# Nanobody edits against a scytalone dehydratase-like domain

The site on this target, a scytalone dehydratase-like domain-containing protein from the leotiomyceta fungi, posed a problem of mixed chemistry. Methionines and aromatic rings lay among acidic side chains, lysines and loop backbone, so a binder had to cover greasy surface without stranding the polar groups beside it. All structures and binding effects described here were computed, and none was measured.

Target sequence: MVAPKQPAPEDVIGCQAAMFEWAESYDTKDWDRFLRNAAPTLHIDYRAFMDKYWEAIPREEFIEMVKDPGFLGNPRVKSQHFVGVSKFEQEAEDYIIGTHQMRVTHQRYKDDDLTEVQRRGHASGNSTVHYRKIDGIWKWAGLLPGIRWKEHEFDKIFYTYD

Starting nanobody: DVQLQASGGGSVQAGGSLRLSCVASQNVSNFFRIGWYRQVPGSQRERVALINFKIPYYAGSVEGRFTISRDNAKNSIYLQMNNLKPEDSAVYYCRAKDSGDYWGQGTQVTVSS

Backbone model:
């Protein structure tokens, strides 16, 4: 019987740093920051969102979807990816799986001056994140989103943009 | 290279129904956004319906009458159009998006009173 190995503390700190860089890149729309923090290919399980699973999608291809103006690239939508208490499990020497309690808030504004709120929509749950150690640095390497519930107008946050 | 082939247009009397189809050269689950647009000569192309990450959106003029859907097994995108009105007459274009942006060639819908 083999129990999952708990990662060393310094590896946990490295994964936490990668998770922060991911959340910050999304919340500030700094896509170059995302790319510097991401592994070259990503394990993405979006079956809940679009019936699609990628074992190894290139990071450049993945971020084009995220930064689309009809999604998080919309300049009138602000987000905050709150990451709560997390659990980390060693899968291989250079591979860690994190499970993160999360709440993601969204605020959509009526105009580009970002003063009058049009819609609010939030999601709560947890997410599974993959981390890979590349050249001594833990990188964000994958995601399985886990939404437990949605609040307010979550389904309409990205409404109308192409 | 992704190719979209639209079909199902035609002539119908007001109150009738049509179902538009758009066959993709790839698995339609590869697209995070799929949609239908329409254009009347001399006007800008307008959005009719789309699915963005599984969430459907409709223009107010068609909500309740049109339904967008997809069938991943058939690599197809559909627009079910019920209770058609003369003002629905247009060329209808399917669109799909991943890291690229792809359009079908269009299919004519003509609704007579």
């Amino acid at each position: 019987m083999v129990a999952p190995k708990q990662p060393a503390p310094e590896d946990v700190i490295g994964c936490q740093a990668a998770m922060f860089e991911w959340a910050e890149s999304y919340d500030t729309k700094d896509w170059d920051r995302f790319l510097r923090n991401a592994a070259p290919t990503l394990h993405i399980d979006y079956r809940a969102f679009m019936d699609k699973y990628w074992e190894a999608i290139p990071r450049e291809e993945f971020i084009e979807m995220v930064k689309d103006p009809g999604f998080l690239g919309n300049p009138r939508v602000k987000s905050q990816h709150f990451v709560g208490v997390s659990k980390f499990e060693q899968e291989a020497e250079d591979y860690i799986i994190g499970t993160h309690q999360m709440r993601v808030t969204h605020q959509r504004y009526k105009d580009d001056d970002l003063t009058e709120v049009q819609r609010r929509g939030h999601a709560s749950g947890n997410s599974t994140v993959h981390y890979r150690k590349i050249d001594g640095i833990w990188k964000w390497a994958g995601l399985l989103p886990g939404i437990r519930w949605k609040e307010h107008e979550f389904d309409k946050i990205f409404y109308t943009y192409d | 290279d992704v190719q979209l082939q639209a079909s199902g247009g035609g002539s119908v009397q007001a109150g009738g129904s049509l179902r538009l189809s758009c066959v993709a050269s790839q698995n339609v689950s590869n697209f995070f956004r799929i949609g239908w647009y329409r254009q009347v000569p001399g006007s800008q192309r307008e959005r009719v319906a789309l699915i963005n990450f599984k969430i459907p959106y409709y223009a107010g003029s068609v909500e309740g009458r049109f339904t967008i859907s997809r069938d991943n097994a058939k690599n197809s995108i559909y627009l079910q159009m019920n209770n058609l009105k003369p003002e629905d007459s247009a060329v209808y274009y399917c669109r799909a998006k991943d890291s690229g942006d792809y359009w079908g060639q269009g299919t004519q819908v003509t609704v007579s009173s």

Residues are numbered sequentially along each chain, not by an antibody scheme. Each variant was compared with the template, the best design up to that point, beginning with the starting nanobody.

## 1. S29H

S29H, in CDR1, weakened predicted binding. The binder's Ser29 had rested against target Asp51, and histidine kept that contact while also reaching target Lys52. A bulky ring may have fitted poorly beside this charged pair, although no lost contact accounted for the decline. The template was unchanged.

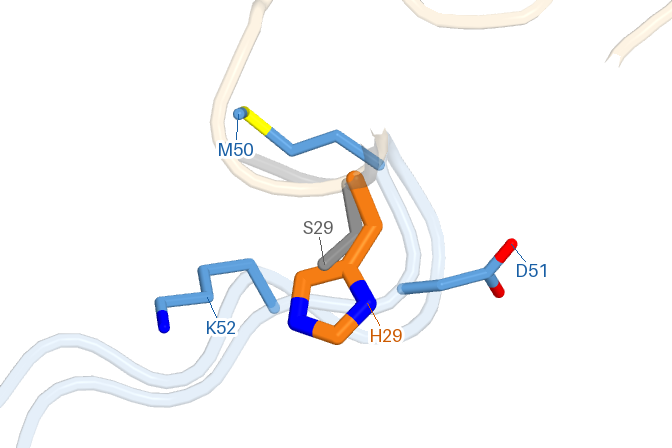
S29H near target Met50, Asp51 and Lys52, with the old side chain gray, the new one orange and target residues blue. Throughout, dashed lines are the polar contacts of just the one model drawn; some don't hold up in repeat predictions, and the text doesn't count them.

## 2. N52Y

The CDR2 edit N52Y was predicted to be deleterious and was not kept. Asparagine had hydrogen-bonded to the backbone of target Gly70. Tyrosine retained that bond, added others to target Asp68 and the Phe71 backbone, and packed against these residues and Phe158. However, the binder's Lys97 lost its salt bridge to Asp68, which may have outweighed the gains.

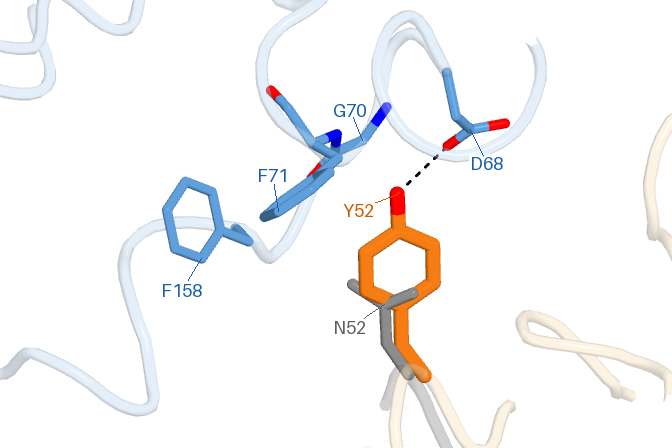
N52Y with target Asp68, Gly70, Phe71 and Phe158.

## 3. I55H

With I55H, the nanobody was far less likely to bind, by the model. Ile55, in CDR2, had packed against target Asp155, whereas the histidine variant could not be placed reliably. A flat, polar ring was perhaps a poor substitute for the branched hydrocarbon, even beside an acid. Isoleucine stayed.

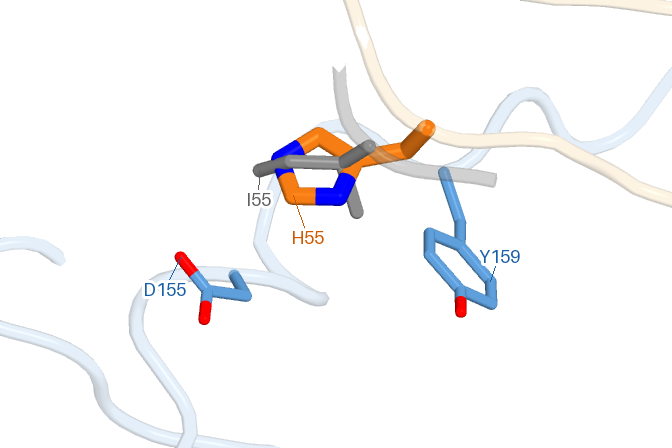
I55H with target Asp155 and Tyr159.

## 4. N30E+F31I

Predicted binding was much weaker for N30E+F31I, a pair of CDR1 edits. In the template, Asn30 hydrogen-bonded to target Lys52 and Phe31 only grazed target Met50. Glutamate might have paired with the lysine, but it also brought negative charge near target Asp51. The variant gave no dependable structure of the complex, and the two effects could not be separated. Both edits were dropped.

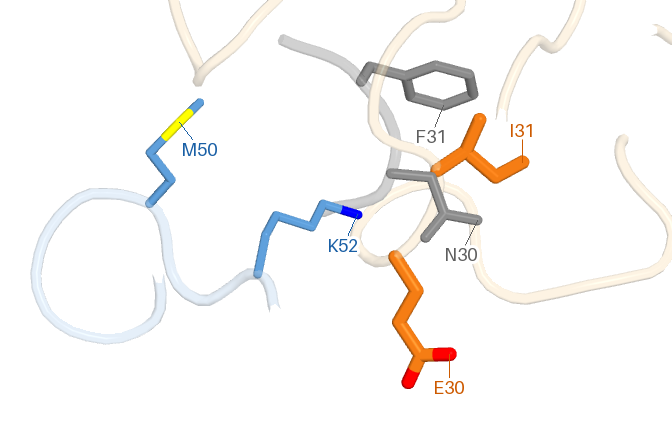
N30E+F31I with target Met50 and Lys52.

## 5. S29V

S29V was predicted to be neutral, so serine remained. Like histidine, valine touched both Asp51 and Lys52 of the target. Two binder framework contacts with Asp51 disappeared, the Arg70 salt bridge and the Asn72 hydrogen bond, at no apparent net cost. Position 29 seemed to accept a compact side chain more readily than a ring.

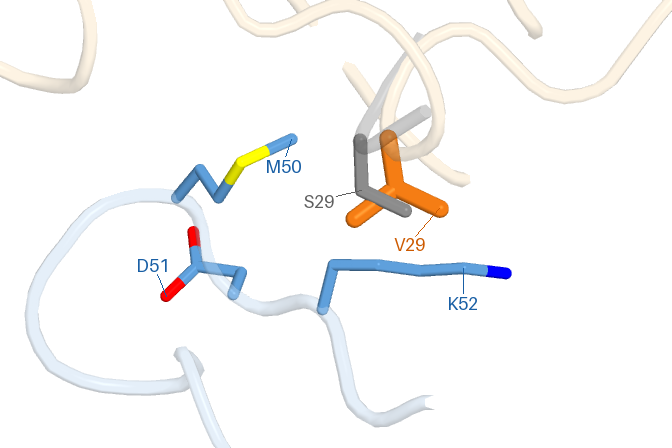
S29V with target Met50, Asp51 and Lys52.

## 6. F53E

F53E, in CDR2, was predicted to be strongly deleterious. Phe53 had lain against target Met50, Met65 and Phe71, a hydrophobic cluster with little to offer a carboxylate. No credible binding arrangement emerged, plausibly because glutamate would have to shed water there without finding a charged partner. The template kept Phe53.

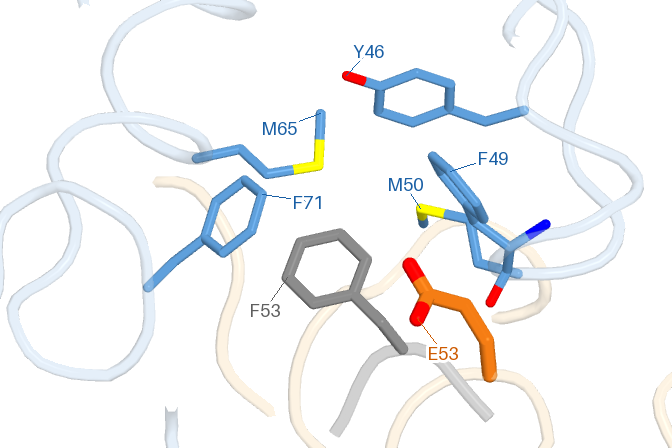
F53E laid onto the template's pose, with target Tyr46, Phe49, Met50, Met65 and Phe71.

## 7. F53S+Y57R

F53S+Y57R made binding much less likely, by the model, and was set aside. Serine removed the ring that had covered the target's hydrophobic cluster. Arginine replaced another CDR2 aromatic, Tyr57, which had hydrogen-bonded to the backbone of target Asp155 and packed on Tyr159. The variant's position on the target was unresolved. Losing Phe53 could have been enough, but neither edit was tested alone.

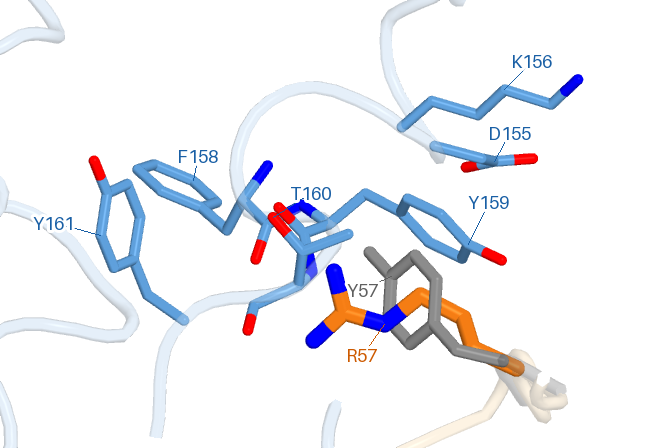
Y57R, with the variant laid onto the template's pose, near target Asp155, Phe158, Tyr159 and Thr160.

## 8. R33L+N52F

For R33L+N52F, predicted binding was stronger, and this variant became the template. In CDR1, Arg33 had formed a salt bridge with target Asp68, and both Arg33 and Asn52 had hydrogen-bonded to the backbone of target Gly70. In their place, Leu33 packed on target Tyr159, while Phe52 met target Phe71, Phe158 and Tyr159.

The binder's Leu50 also reached Tyr159, as Tyr57 moved off it, and Phe53 extended its contacts to target Tyr46 and Phe49. Burying this aromatic surface probably repaid the lost polar bonds. Unlike the earlier tyrosine, Phe52 had no hydroxyl to accommodate, and the binder's Lys97 kept its salt bridge. Because Arg33 changed too, the gain could be credited only to the pair.

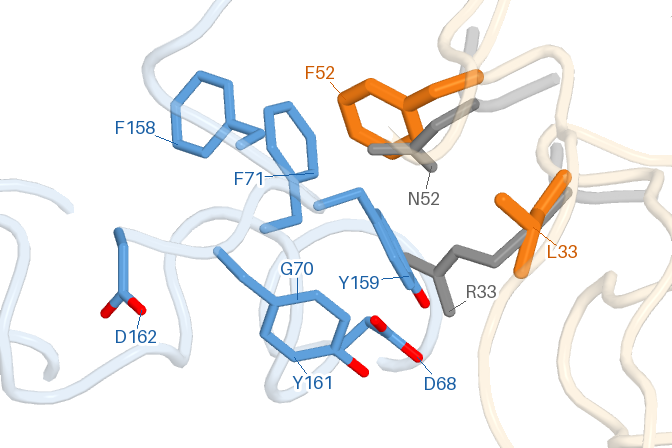
R33L+N52F with target Asp68, Gly70, Phe71, Phe158 and Tyr159.

## 9. N30V

N30V left the nanobody less likely to bind, by the model. Valine still touched target Lys52 but could not reproduce the asparagine's hydrogen bond. Elsewhere, the binder's Phe53 lost target Phe71, and its Lys54 lost target Ala48 and the Arg47 backbone. New contacts from binder Tyr57 and Ser99 apparently did not compensate. Asn30, which may have helped hold the neighbouring loop in place, was retained.

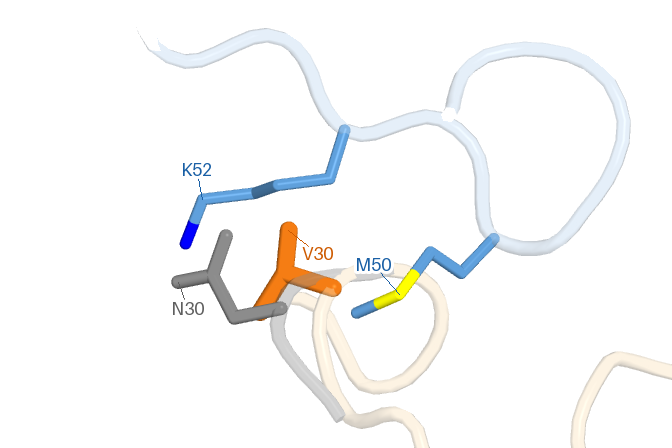
N30V with target Met50 and Lys52.

## 10. K54F

Predicted binding became far weaker with K54F, in CDR2. Lys54 had lain along target Ala48 through Asp51, forming a salt bridge with Asp51, a hydrogen bond to the Arg47 backbone and a backbone-to-backbone bond with Phe49. The variant yielded no trustworthy complex. A phenyl ring could supply neither the charge nor the side-chain hydrogen bond, a likely reason for the loss. Lysine stayed.

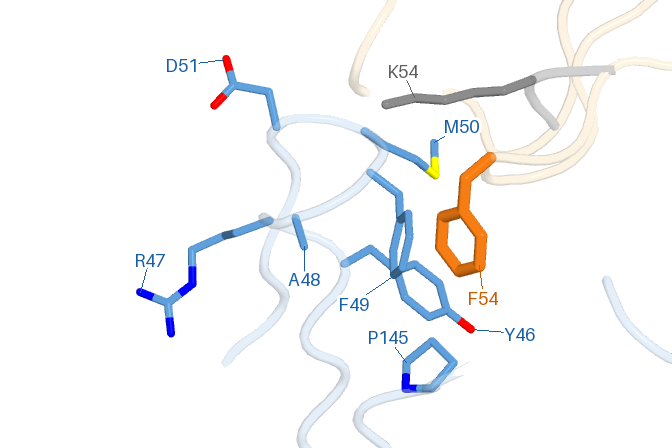
K54F with target Arg47, Ala48, Phe49, Met50 and Asp51.

## 11. F53I

The model rated F53I much less likely to bind, and the template stood. Phe53 by then contacted target Tyr46, Phe49, Met50, Met65 and Phe71. Isoleucine preserved the nonpolar character, yet the variant found no well-defined position. This suggested that the cluster needed the reach and flat face of a ring as well as hydrophobicity.

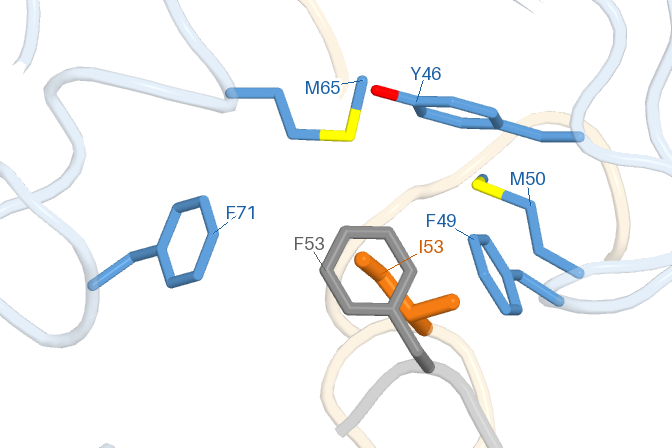
F53I with target Tyr46, Phe49, Met50, Met65 and Phe71.

## 12. Y57H

Y57H was predicted to be beneficial and was carried forward. In this template, Tyr57 packed only against target Thr160. Histidine kept that contact, added packing on target Tyr159 and hydrogen-bonded to the backbone of target Phe158. The smaller ring, with its own bonding nitrogens, may have settled closer to this loop.

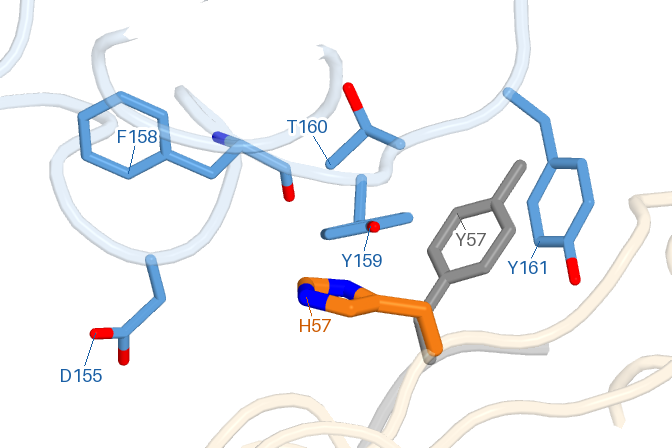
Y57H with target Asp155, Phe158, Tyr159 and Thr160.

## 13. D98Q

The CDR3 edit D98Q strengthened predicted binding and joined the template. Aspartate had made no consistent contact, and glutamine merely brushed target Trp54 and Met65, while the binder's Ser99 lost touch with target Glu64. These contacts did not explain the gain. One possibility was reduced repulsion from the target's acidic Glu61, Glu64 and Asp68.

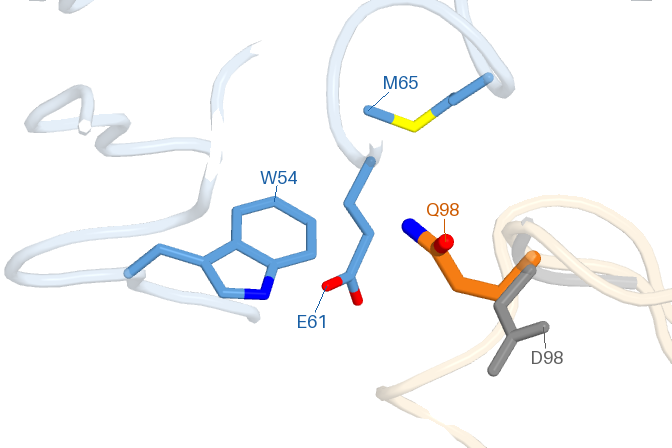
D98Q with target Trp54, Glu61 and Met65.

## 14. L33E+K54N

L33E+K54N was predicted to be highly deleterious, and neither edit was adopted. Glutamate made no lasting contact where Leu33 had packed on target Tyr159, and the binder's Leu50 and Phe52 also lost that ring. Asn54 still bonded to the backbone of target Phe49, but lacked lysine's links to Asp51 and the Arg47 backbone. Binder Asn72 released Asp51 as well, though binder Tyr58 gained a backbone bond to Tyr159. With both a hydrophobic patch and a charge pair disrupted, the loss could not be assigned to either edit.

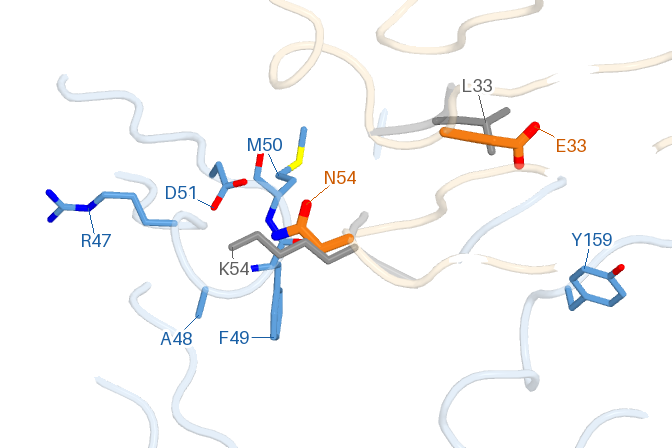
L33E+K54N with target Arg47, Phe49, Met50, Asp51 and Tyr159.

## 15. K54F

On the template now carrying His57 and Gln98, K54F gave weaker predicted binding, though less drastically than before. This time the complex was interpretable. Phenylalanine packed along target Ala48 through Asp51 and preserved the backbone bond with Phe49. Missing were the hydrogen bond to the target's Arg47 backbone and the salt bridges to Asp51 from both Lys54 and binder Arg70. Packing apparently could not replace the lysine's charged amine, and the edit was discarded.

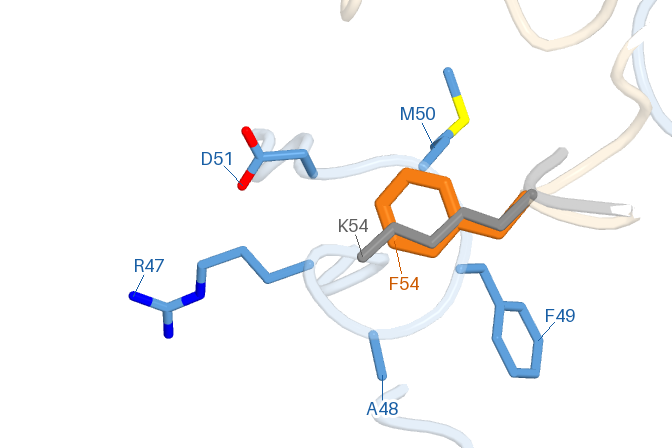
K54F with target Arg47, Ala48, Phe49, Met50 and Asp51.

## 16. L33F

Predicted binding was essentially unchanged by L33F, so leucine was kept. Phenylalanine packed on target Tyr159 just as leucine had. Binder Arg47 and Lys97 gained hydrogen bonds to target Tyr161 and Tyr159, respectively, and binder Ser99 touched target Glu61, without a net benefit. Either nonpolar side chain seemed sufficient here.

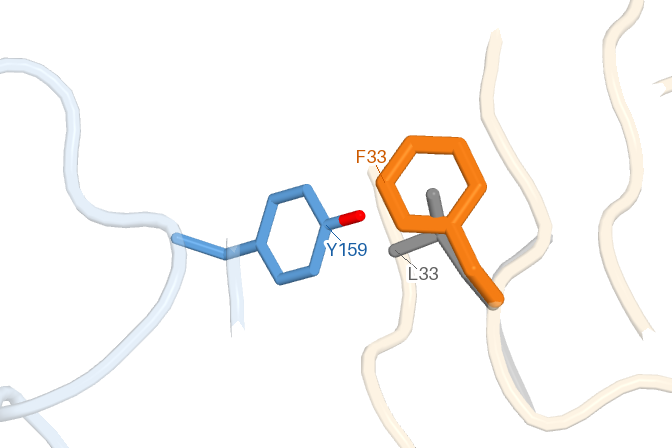
L33F with target Tyr159.

## 17. F53K

With F53K, predicted binding was far weaker, and the template was retained. The variant could not be positioned with any certainty. Lysine's flexible chain was presumably unable to cover the target's aromatic and methionine cluster as Phe53 had, and its charge would be costly to bury. All the replacements tried here, whatever their charge, lacked an aromatic ring.

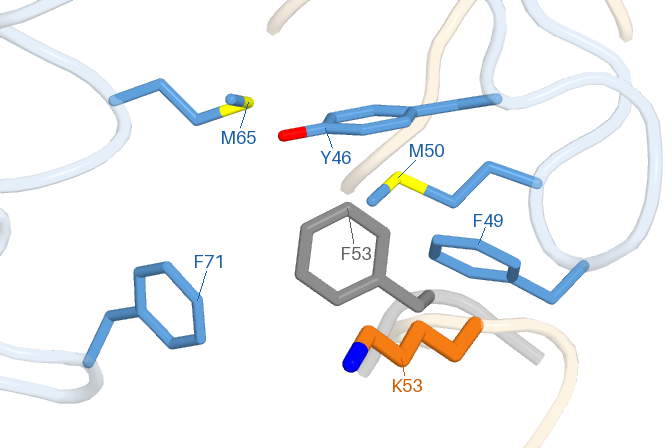
F53K with target Tyr46, Phe49, Met50, Met65 and Phe71.

## The resulting design and what the target favored

The best design carried R33L+N52F+Y57H+D98Q. Its predicted binding was much stronger than that of the starting nanobody, and its interface was modelled with confidence.

Final nanobody: DVQLQASGGGSVQAGGSLRLSCVASQNVSNFFLIGWYRQVPGSQRERVALIFFKIPHYAGSVEGRFTISRDNAKNSIYLQMNNLKPEDSAVYYCRAKQSGDYWGQGTQVTVSS

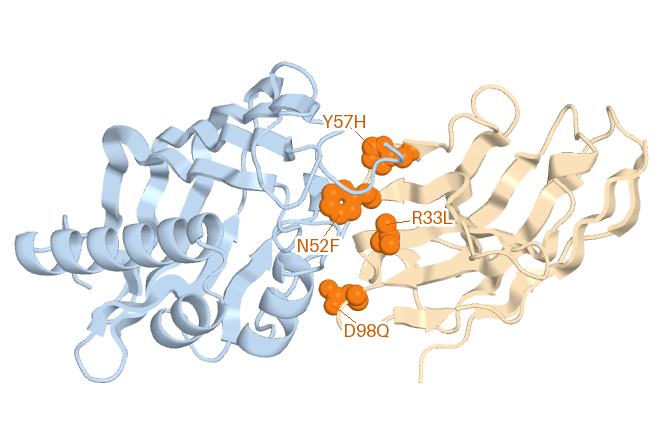
The whole final complex, with the target pale blue, the binder pale orange and side chains that differ from the start shown as orange spheres.

The predictions favored a hydrophobic centre built largely from CDR2. Binder position 53 called for phenylalanine against the target's Tyr46, Phe49, Met50, Met65 and Phe71, with binder Phe32 also covering the methionines. Beside it, binder Phe52, Leu50 and a nonpolar residue at 33, either leucine or phenylalanine, gathered around target Tyr159.

Around that centre, the predictions favored well-placed polar groups. Binder Lys54 paired with target Asp51 and bonded to nearby backbone, Asn30 bonded to target Lys52, and Lys97, never edited, paired with target Asp68. Histidine was preferred to tyrosine at binder position 57, where it bonded to the target's loop backbone, at Asp155 in the final model. Isoleucine suited position 55, a compact residue position 29, and neutral glutamine position 98.

The predictions argued most strongly against removing the ring at binder position 53, removing the positive charge at 54, or putting histidine at 55. They also disfavored histidine at 29, valine at 30, and tyrosine at 52 alongside Arg33. Both variants that added glutamate to CDR1 fared poorly, though each carried a second edit. Extra contacts alone did not ensure stronger predicted binding, which tended to improve when the target's aromatic surface was covered and the key polar bonds around it survived.